The starting design is a 68-residue minibinder that lays its first strand alongside a strand of the target and rests its helix on the neighbouring surface. The target is 4-aminobutyrate aminotransferase from Burkholderiales, possibly a single domain of it. All structures and outcomes here are computational predictions, untested by experiment.

Target: MAVLTVLDIIKDEGLLARATAIGERMRERLRGLAKQHHVIADVRGLGAMTGLELSTEGDLHRPATDLAAALKTEAAKRGLIILTCGNYNNIIRMMPPLTIEDAVLDEGLEIIEQSLVAAMQAQH

Starting design: MIIQRDGEPVNIYILLIPNDDGDYDEYEAYAYYDEDDGDIRYVLRNIRTGKATFLTEQEFKDIILKYQ

Predicted complex (target, then binder):
């Protein structure tokens, strides 16, 4: 019979808290971006997993699949690898490693903003 | 979410994946942008053996979600 040790419980609680902190940091920054860019229709997530849903004018019935693809490409050029998901591939899925340092996470979030602006300019 | 500097990942995923012995193998999972091909490559590397395989984007998404 496997029994969790006190050390295992402490480790699990520390990882859960870190995931929450990462996710809260990401979603706070991204919700700030959503106020500036109506193409961001929703920012959601659980723990460290964060979804950034892109749509035309914030309209969830008009998913911005091409914008999401452009954002992914622009981010990759700037050193940030992100994934897309959703039935229309218009959701940026971000789940960083739980070992990520805050400075590296912040760098990634800055690249997201730069890449979104570049992607929107490319989408005449 | 993987950040690269000078073509090398700054962060990677460490995954524990069950093996046939009832134990776990430890893997590195990472991605990089290949400027020569213009493609993103997704890699799963067994840390003990050094054996690496390329994954599709969907496989990479699934394995990180399942094992992180």
């Amino acid at each position: 019979m496997a029994v969790l040790t006190v050390l295992d419980i402490i480790k699990d609680e520390g990882l859960l808290a870190r995931a929450t902190a990462i996710g809260e940091r990401m979603r706070e920054r991204l919700r700030g971006l959503a106020k500036q860019h109506h193409v961001i229709a929703d920012v959601r997530g659980l723990g460290a997993m964060t979804g950034l849903e892109l749509s035309t004018e914030g309209d969830l019935h008009r998913p911005a699949t091409d914008l999401a693809a452009a954002l992914k490409t622009e981010a990759a050029k700037r050193g940030l690898i992100i994934l897309t998901c959703g039935n229309y591939n218009n959701i940026i899925r971000m789940m960083p490693p739980l070992t990520i340092e805050d400075a590296v996470l912040d760098e990634g979030l800055e690249i997201i903003e730069q890449s979104l602006v570049a992607a929107m300019q490319a989408q005449h | 979410m993987i950040i690269q500097r000078d073509g090398e990942p700054v962060n990677i995923y460490i995954l524990l994946i069950p093996n046939d012995d009832g134990d776990y193998d430890e893997y590195e999972a990472y991605a990089y942008y290949d400027e020569d091909d213009g493609d993103i490559r997704y890699v799963l590397r067994n840390i003990r053996t050094g054996k690496a395989t390329f994954l599709t984007e969907q496989e990479f998404k699934d394995i990180i979600l399942k094992y992180q």

Binder Ile2 and Gln4 pair backbone to backbone with target Ile81 and Gly79, while binder Met1 sits between the target's strand and one of its helices. Binder Tyr13 covers the target loop at Met95 to Pro97, and the binder's helix lies over target Leu83, Arg93 and Met95. Each candidate is one mutation of the running best, which is initially the starting design.

The first candidate has leucine in place of Tyr13, a second-strand residue that packs on target Met95, Pro96 and Pro97 and hydrogen-bonds to the Met95 backbone. The mutation is predicted to be neutral for binding and is not kept. Leucine makes no steady target contact, and binder Ile40, Tyr42 and Glu57 also lose packing. Binder Ile2 gains contact with target Ile81, but the contacts do not explain why the losses cost so little.

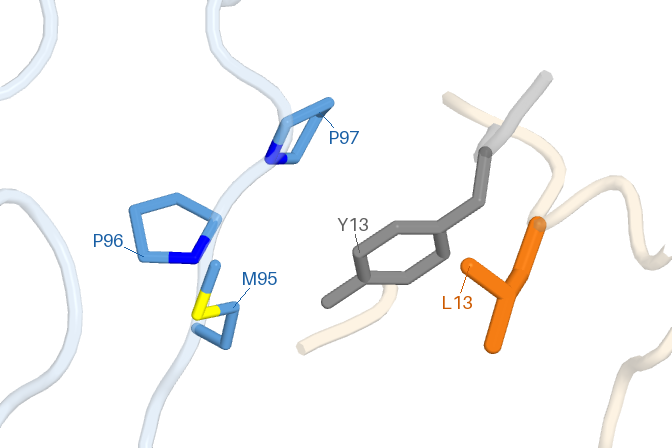
Leucine in place of Tyr13 near target Met95, Pro96 and Pro97, with the old side chain gray, the new one orange and target residues blue. Only one of the repeated predictions is pictured each time, with dashes for its possible hydrogen bonds; the discussion ignores those that don't recur across predictions.

Next comes tyrosine in place of Met1, which packs on target Leu80, Pro96, Leu105 and Gly108. Compared with the running best, this produces tighter predicted binding, and Tyr1 is carried forward. Tyrosine keeps those partners, adds target Met26, Met94 and Ile100, and pairs its backbone with Ile81. It also hydrogen-bonds to the backbone of target Leu105 and Leu109. The ring probably fills this hydrophobic pocket more completely, while the hydroxyl finds polar partners in the helix wall.

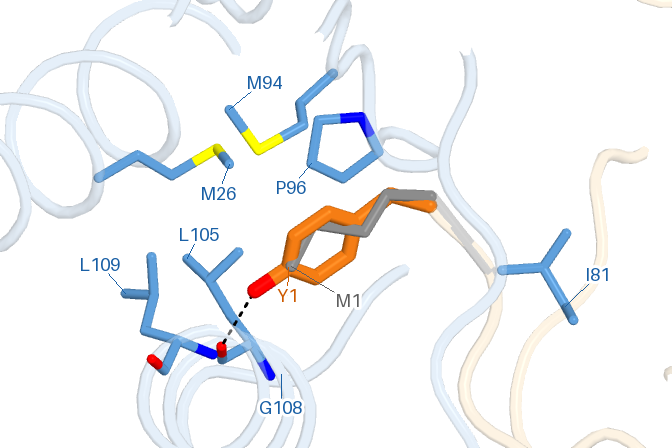
Tyrosine in place of Met1, among target Met26, Ile81, Met94, Pro96, Leu105, Gly108 and Leu109.

Glutamate in place of Arg5 reverses the charge of a loop residue that forms a salt bridge with target Glu107. In this model, the binder appears no better or worse at binding, and arginine stays. The glutamate lies close to the like charge of Glu107, and binder Ile2 loses its packing on target Ile81. Repulsion would ordinarily carry a penalty, so the contacts leave this result unexplained.

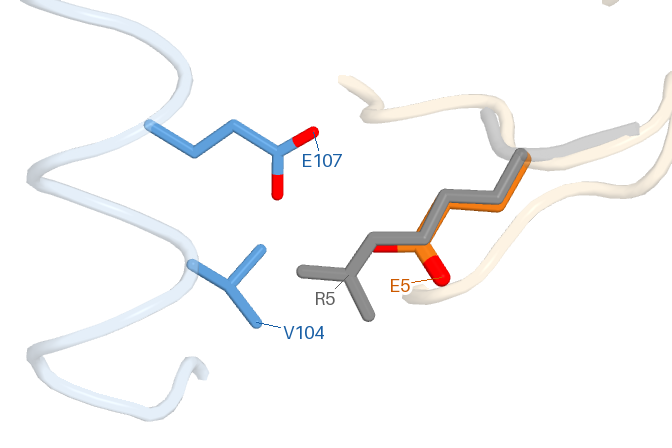
Glutamate in place of Arg5, beside target Val104 and Glu107.

Valine in place of Ala31 enlarges a third-strand residue that touches target Ile81. This counts as a predicted loss for binding and is discarded. Valine still meets Ile81, but binder Ile2 no longer packs there, and binder Tyr33 leaves target Ala76 and Lys77. The branched side chain may nudge its neighbours away without adding useful surface.

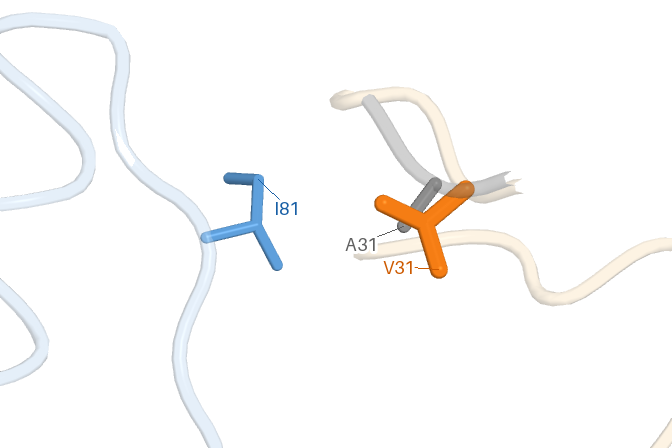
Valine in place of Ala31, next to target Ile81.

The following candidate has tryptophan in place of Phe60, a helix residue resting on target Leu83. Binding is computed to be looser than for the running best, so phenylalanine remains. Tryptophan reaches only the same leucine, while binder Lys61 loses its contacts with target Arg93 and binder Gln68 loses a hydrogen bond to the target Pro96 backbone. The larger ring plausibly disturbs the seating of the helix.

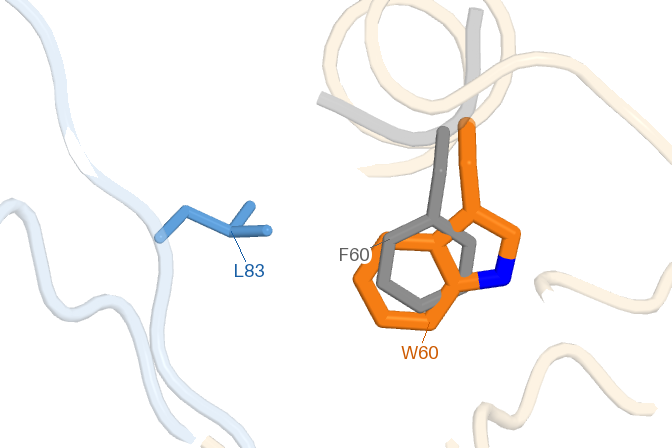
Tryptophan in place of Phe60, next to target Leu83.

Phenylalanine in place of Tyr13 removes the hydroxyl from a side chain that now packs on target Pro96 and Pro97 and still hydrogen-bonds to the Met95 backbone. The model leaves the binder far worse at binding, and the mutation is dropped. The ring stays on both prolines, but the hydrogen bond goes, as do the contacts of binder Lys61 with target Arg93 and of binder Ile2 with target Ile81. Leucine lost the same bond without penalty before Tyr1 was present, so the hydroxyl alone is an incomplete explanation. Its value may depend on the surrounding design.

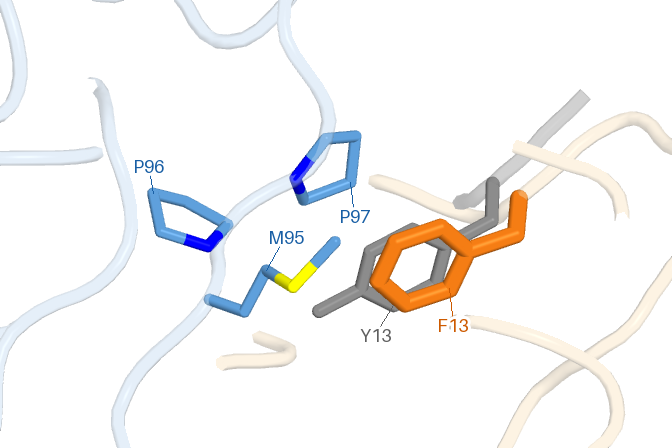
Phenylalanine in place of Tyr13, near target Met95, Pro96 and Pro97.

Aspartate in place of Glu57 shortens a helix residue that forms a salt bridge with target Lys72 and packs on target Leu83. The prediction is a loss for binding, and glutamate is retained. The salt bridge survives, but the Leu83 contact does not. Glutamate's extra methylene probably lets it serve a charged and a hydrophobic partner at once.

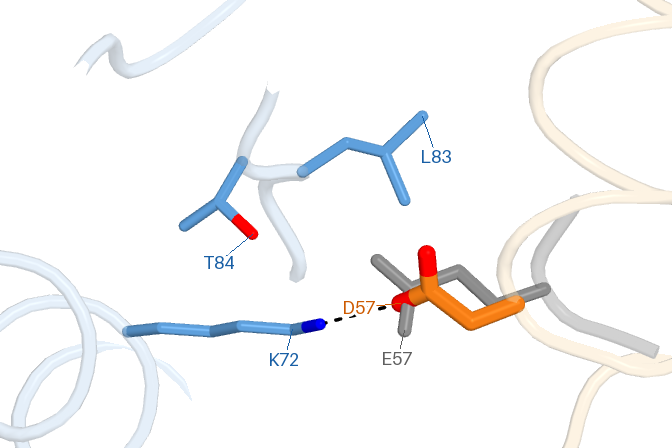
Aspartate in place of Glu57, near target Lys72, Leu83 and Thr84.

Tyrosine in place of Ile2 alters a first-strand residue that both pairs with the backbone of target Ile81 and packs against it. Relative to the running best, predicted binding is far looser, and the candidate is set aside. The model cannot place this binder on the target with confidence, so no new contacts can be described. A large ring may not fit beside the paired strands.

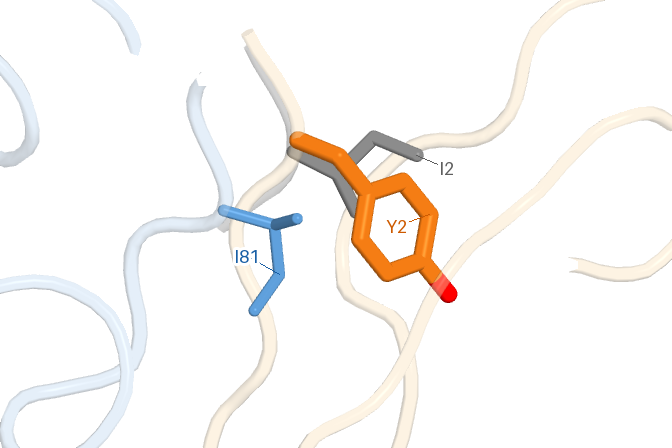
Tyrosine in place of Ile2, shown with target Ile81.

Alanine in place of Ile2 trims the same side chain lying against target Ile81. In this model, the binder appears worse at binding, and isoleucine stays. Backbone pairing persists, but the packing on Ile81 is gone, and binder Phe60 leaves target Leu83. Together with the tyrosine result, this suggests a preference for a medium-sized, branched residue, a type that also favors strand geometry.

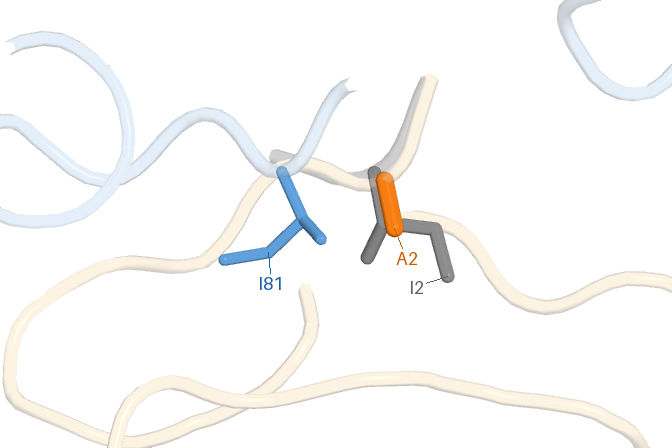
Alanine in place of Ile2, beside target Ile81.

The next candidate has isoleucine in place of Gln4, just past the first strand, where the binder's backbone hydrogen-bonds to target Gly79. This is a predicted gain for binding, and Ile4 joins Tyr1 in the running best. Isoleucine keeps the backbone bond and packs on target Gly79 and Ile81, while binder Asn11 returns to target Pro97. Binder Ile2 and Tyr33 give up their packing, but a hydrophobic cover for Ile81 from position 4 seems to outweigh that.

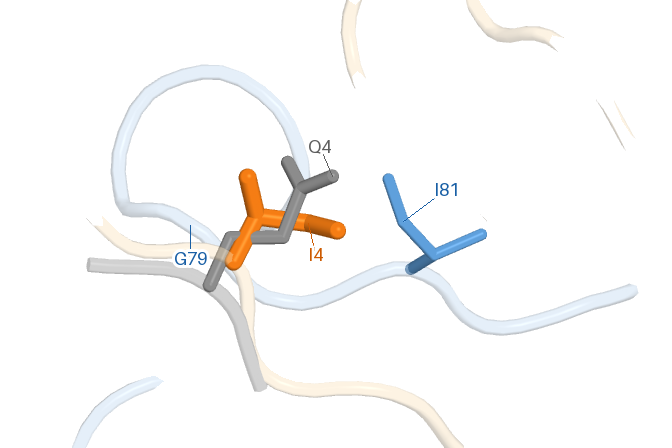
Isoleucine in place of Gln4, beside target Gly79 and Ile81.

Alanine in place of Lys61 truncates a helix residue that packs on target Leu83 and hydrogen-bonds to the target Thr84 backbone. Computed binding is equivalent to that of the running best, which is unchanged. Both contacts disappear, and the alanine's backbone hydrogen-bonds to target Arg93. The lysine side chain apparently contributes little net benefit.

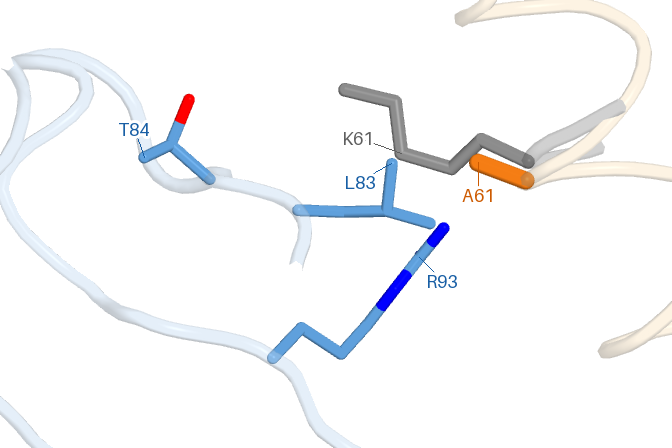
Alanine in place of Lys61, near target Leu83, Thr84 and Arg93.

Tyrosine in place of Lys61 brings an aromatic ring to the same site by target Leu83 and Thr84. The modelled binder is neither better nor worse at binding, so lysine is kept. Tyrosine packs on Leu83 and hydrogen-bonds to the target Ile81 backbone instead. Binder Tyr42 gains contact with Ile81, and binder Ile3 loses target Leu80. With small, charged and aromatic residues faring alike, position 61 looks permissive.

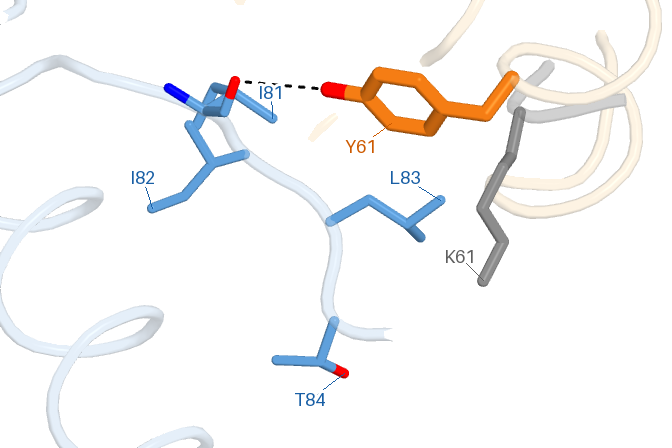
Tyrosine in place of Lys61, near target Ile81, Ile82, Leu83 and Thr84.

Glutamine in place of Arg5 removes the positive charge paired with target Glu107. This registers as a predicted loss for binding and is not adopted. Glutamine only grazes Glu107. The missing salt bridge is a tempting explanation, but glutamate also broke it in an earlier background at no evident cost, so charge alone does not account for both results.

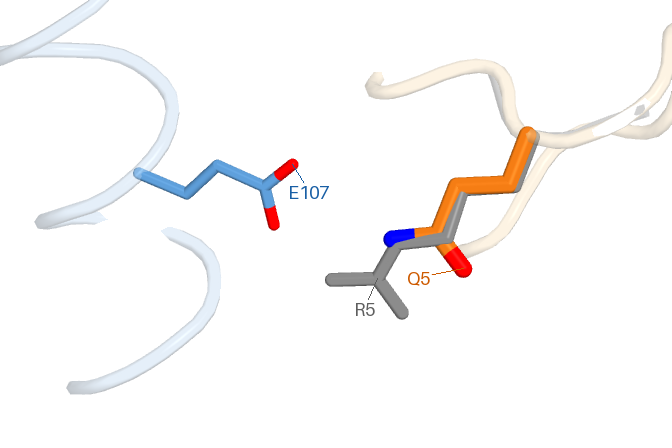
Glutamine in place of Arg5, beside target Glu107.

Tryptophan in place of Tyr1 changes the residue that occupies the target pocket and hydrogen-bonds to the backbone of target Leu105 and Leu109. Against the running best, it gives far looser predicted binding and is rejected. No reliable arrangement of the complex emerges. The fused rings may be too broad for the pocket, and they cannot put a hydrogen-bonding group where tyrosine does.

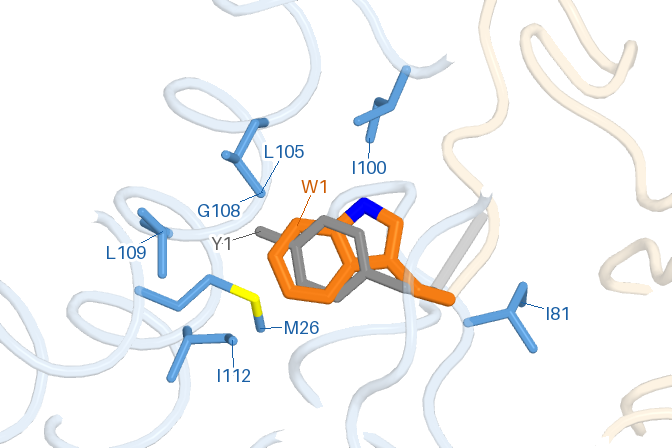
Tryptophan in place of Tyr1, shown with target Met26, Ile81, Ile100, Leu105, Gly108, Leu109 and Ile112.

Methionine in place of Tyr1 restores the original residue to that pocket, now with Ile4 present. In this model, the binder appears far worse at binding, and tyrosine remains. Methionine packs on target Leu80, Met94, Pro96, Leu105 and Gly108, but misses Met26 and Ile100 and makes none of the hydrogen bonds of Tyr1. The pocket seems to reward tyrosine's particular combination of size, shape and polar tip.

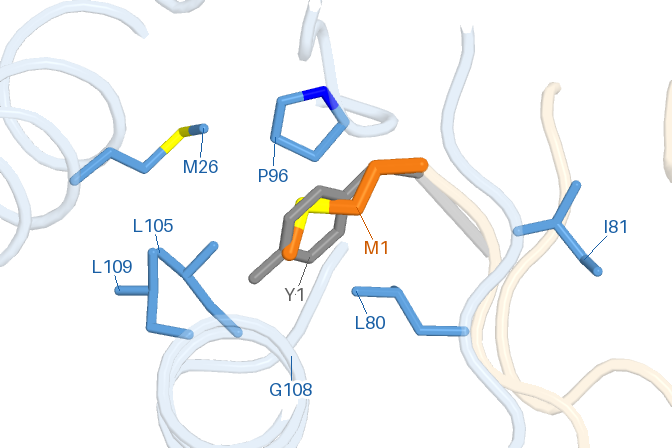
Methionine in place of Tyr1, among target Met26, Leu80, Ile81, Pro96, Leu105, Gly108 and Leu109.

Asparagine in place of Ile3 makes polar a first-strand residue that packs on target Leu80, Val104 and Glu107. The mutation is a predicted gain for binding, and Asn3 is carried forward with Tyr1 and Ile4. Asparagine gives up Leu80 and Glu107 but stays against Val104 and hydrogen-bonds to its backbone. Binder Tyr33 also gains a hydrogen bond to the target Ala76 backbone and packs on target Ile81. A short amide may suit this spot because it can reach a backbone partner that isoleucine can only cover.

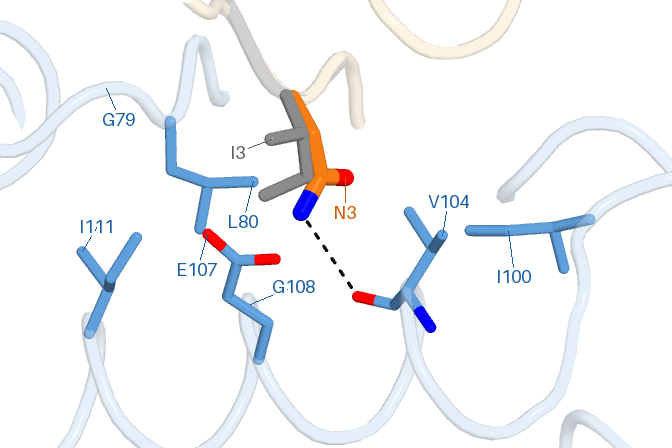
Asparagine in place of Ile3, near target Gly79, Leu80, Ile100, Val104, Glu107 and Gly108.

Asparagine in place of Leu65 makes polar a helix residue that packs on target Met49 and Met95. Predicted binding is far looser than for the running best, and leucine is retained. Asparagine hydrogen-bonds to target Arg93 but abandons both methionines. Binder Tyr33 loses its recent contacts, and the backbone of binder Lys61 loses a hydrogen bond to Arg93. The new polar contact is probably poor compensation for uncovering a hydrophobic patch.

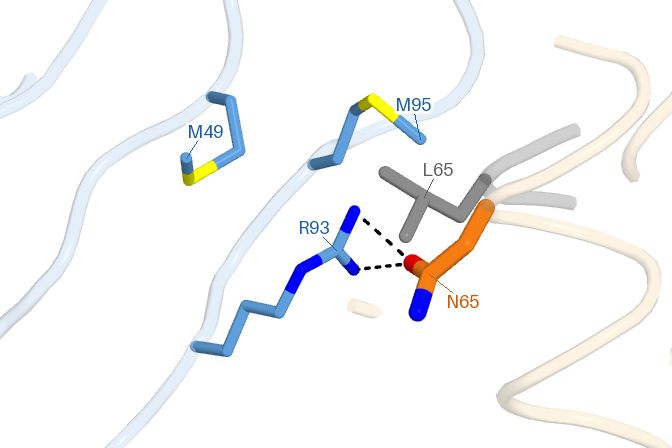
Asparagine in place of Leu65, near target Met49, Arg93 and Met95.

Isoleucine in place of Val10 lengthens a loop residue that touches target Val104. The change is computed to be neutral for binding, and valine stays. Isoleucine meets the same partner and nothing else, so the added carbon appears to find no further surface.

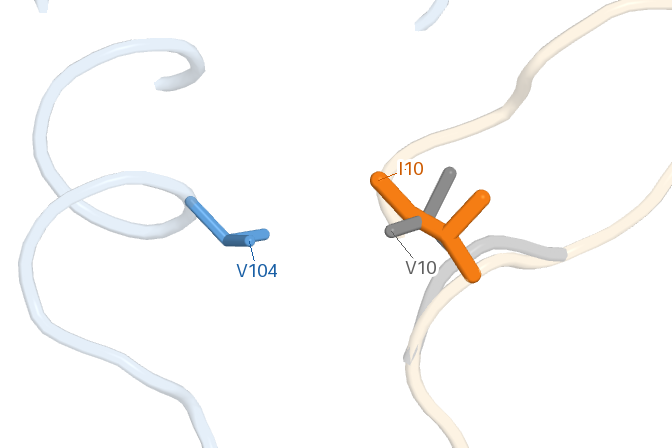
Isoleucine in place of Val10, beside target Val104.

The best design overall carries tyrosine in place of Met1, asparagine in place of Ile3 and isoleucine in place of Gln4. It is predicted to bind far better than the starting design, and its interface is modelled with confidence.

Final design: YINIRDGEPVNIYILLIPNDDGDYDEYEAYAYYDEDDGDIRYVLRNIRTGKATFLTEQEFKDIILKYQ

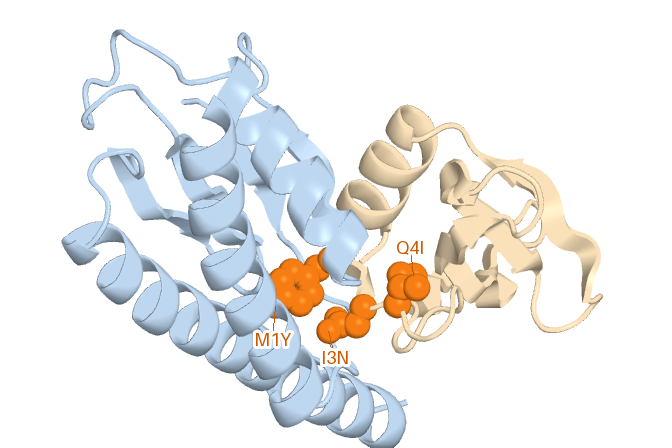
The final complex, with the target pale blue, the binder pale orange and the side chains that differ from the start as orange spheres.

For this target, the predictions favor a binder whose first strand pairs with the target backbone at Gly79 and Ile81 and places a tyrosine at position 1, filling the pocket and hydrogen-bonding to the helix backbone. They favor isoleucine at binder position 2, a short amide at 3 to reach the target Val104 backbone, and a branched hydrophobic residue at 4 to cover target Ile81. Elsewhere on the binder, they support leucine at 65 over the target's methionines and glutamate at 57, long enough to reach both target Lys72 and Leu83. Tyr13 and Arg5 are worth keeping, although the evidence for each is mixed, while positions 10 and 61 tolerate the alternatives tried.

The predictions argue against tryptophan or methionine at binder position 1, tyrosine or alanine at 2, glutamine at 5, phenylalanine at 13, and added bulk at 31 or 60. Polar side chains appear useful where they meet the target's backbone while keeping some packing, and costly where they leave a hydrophobic patch bare.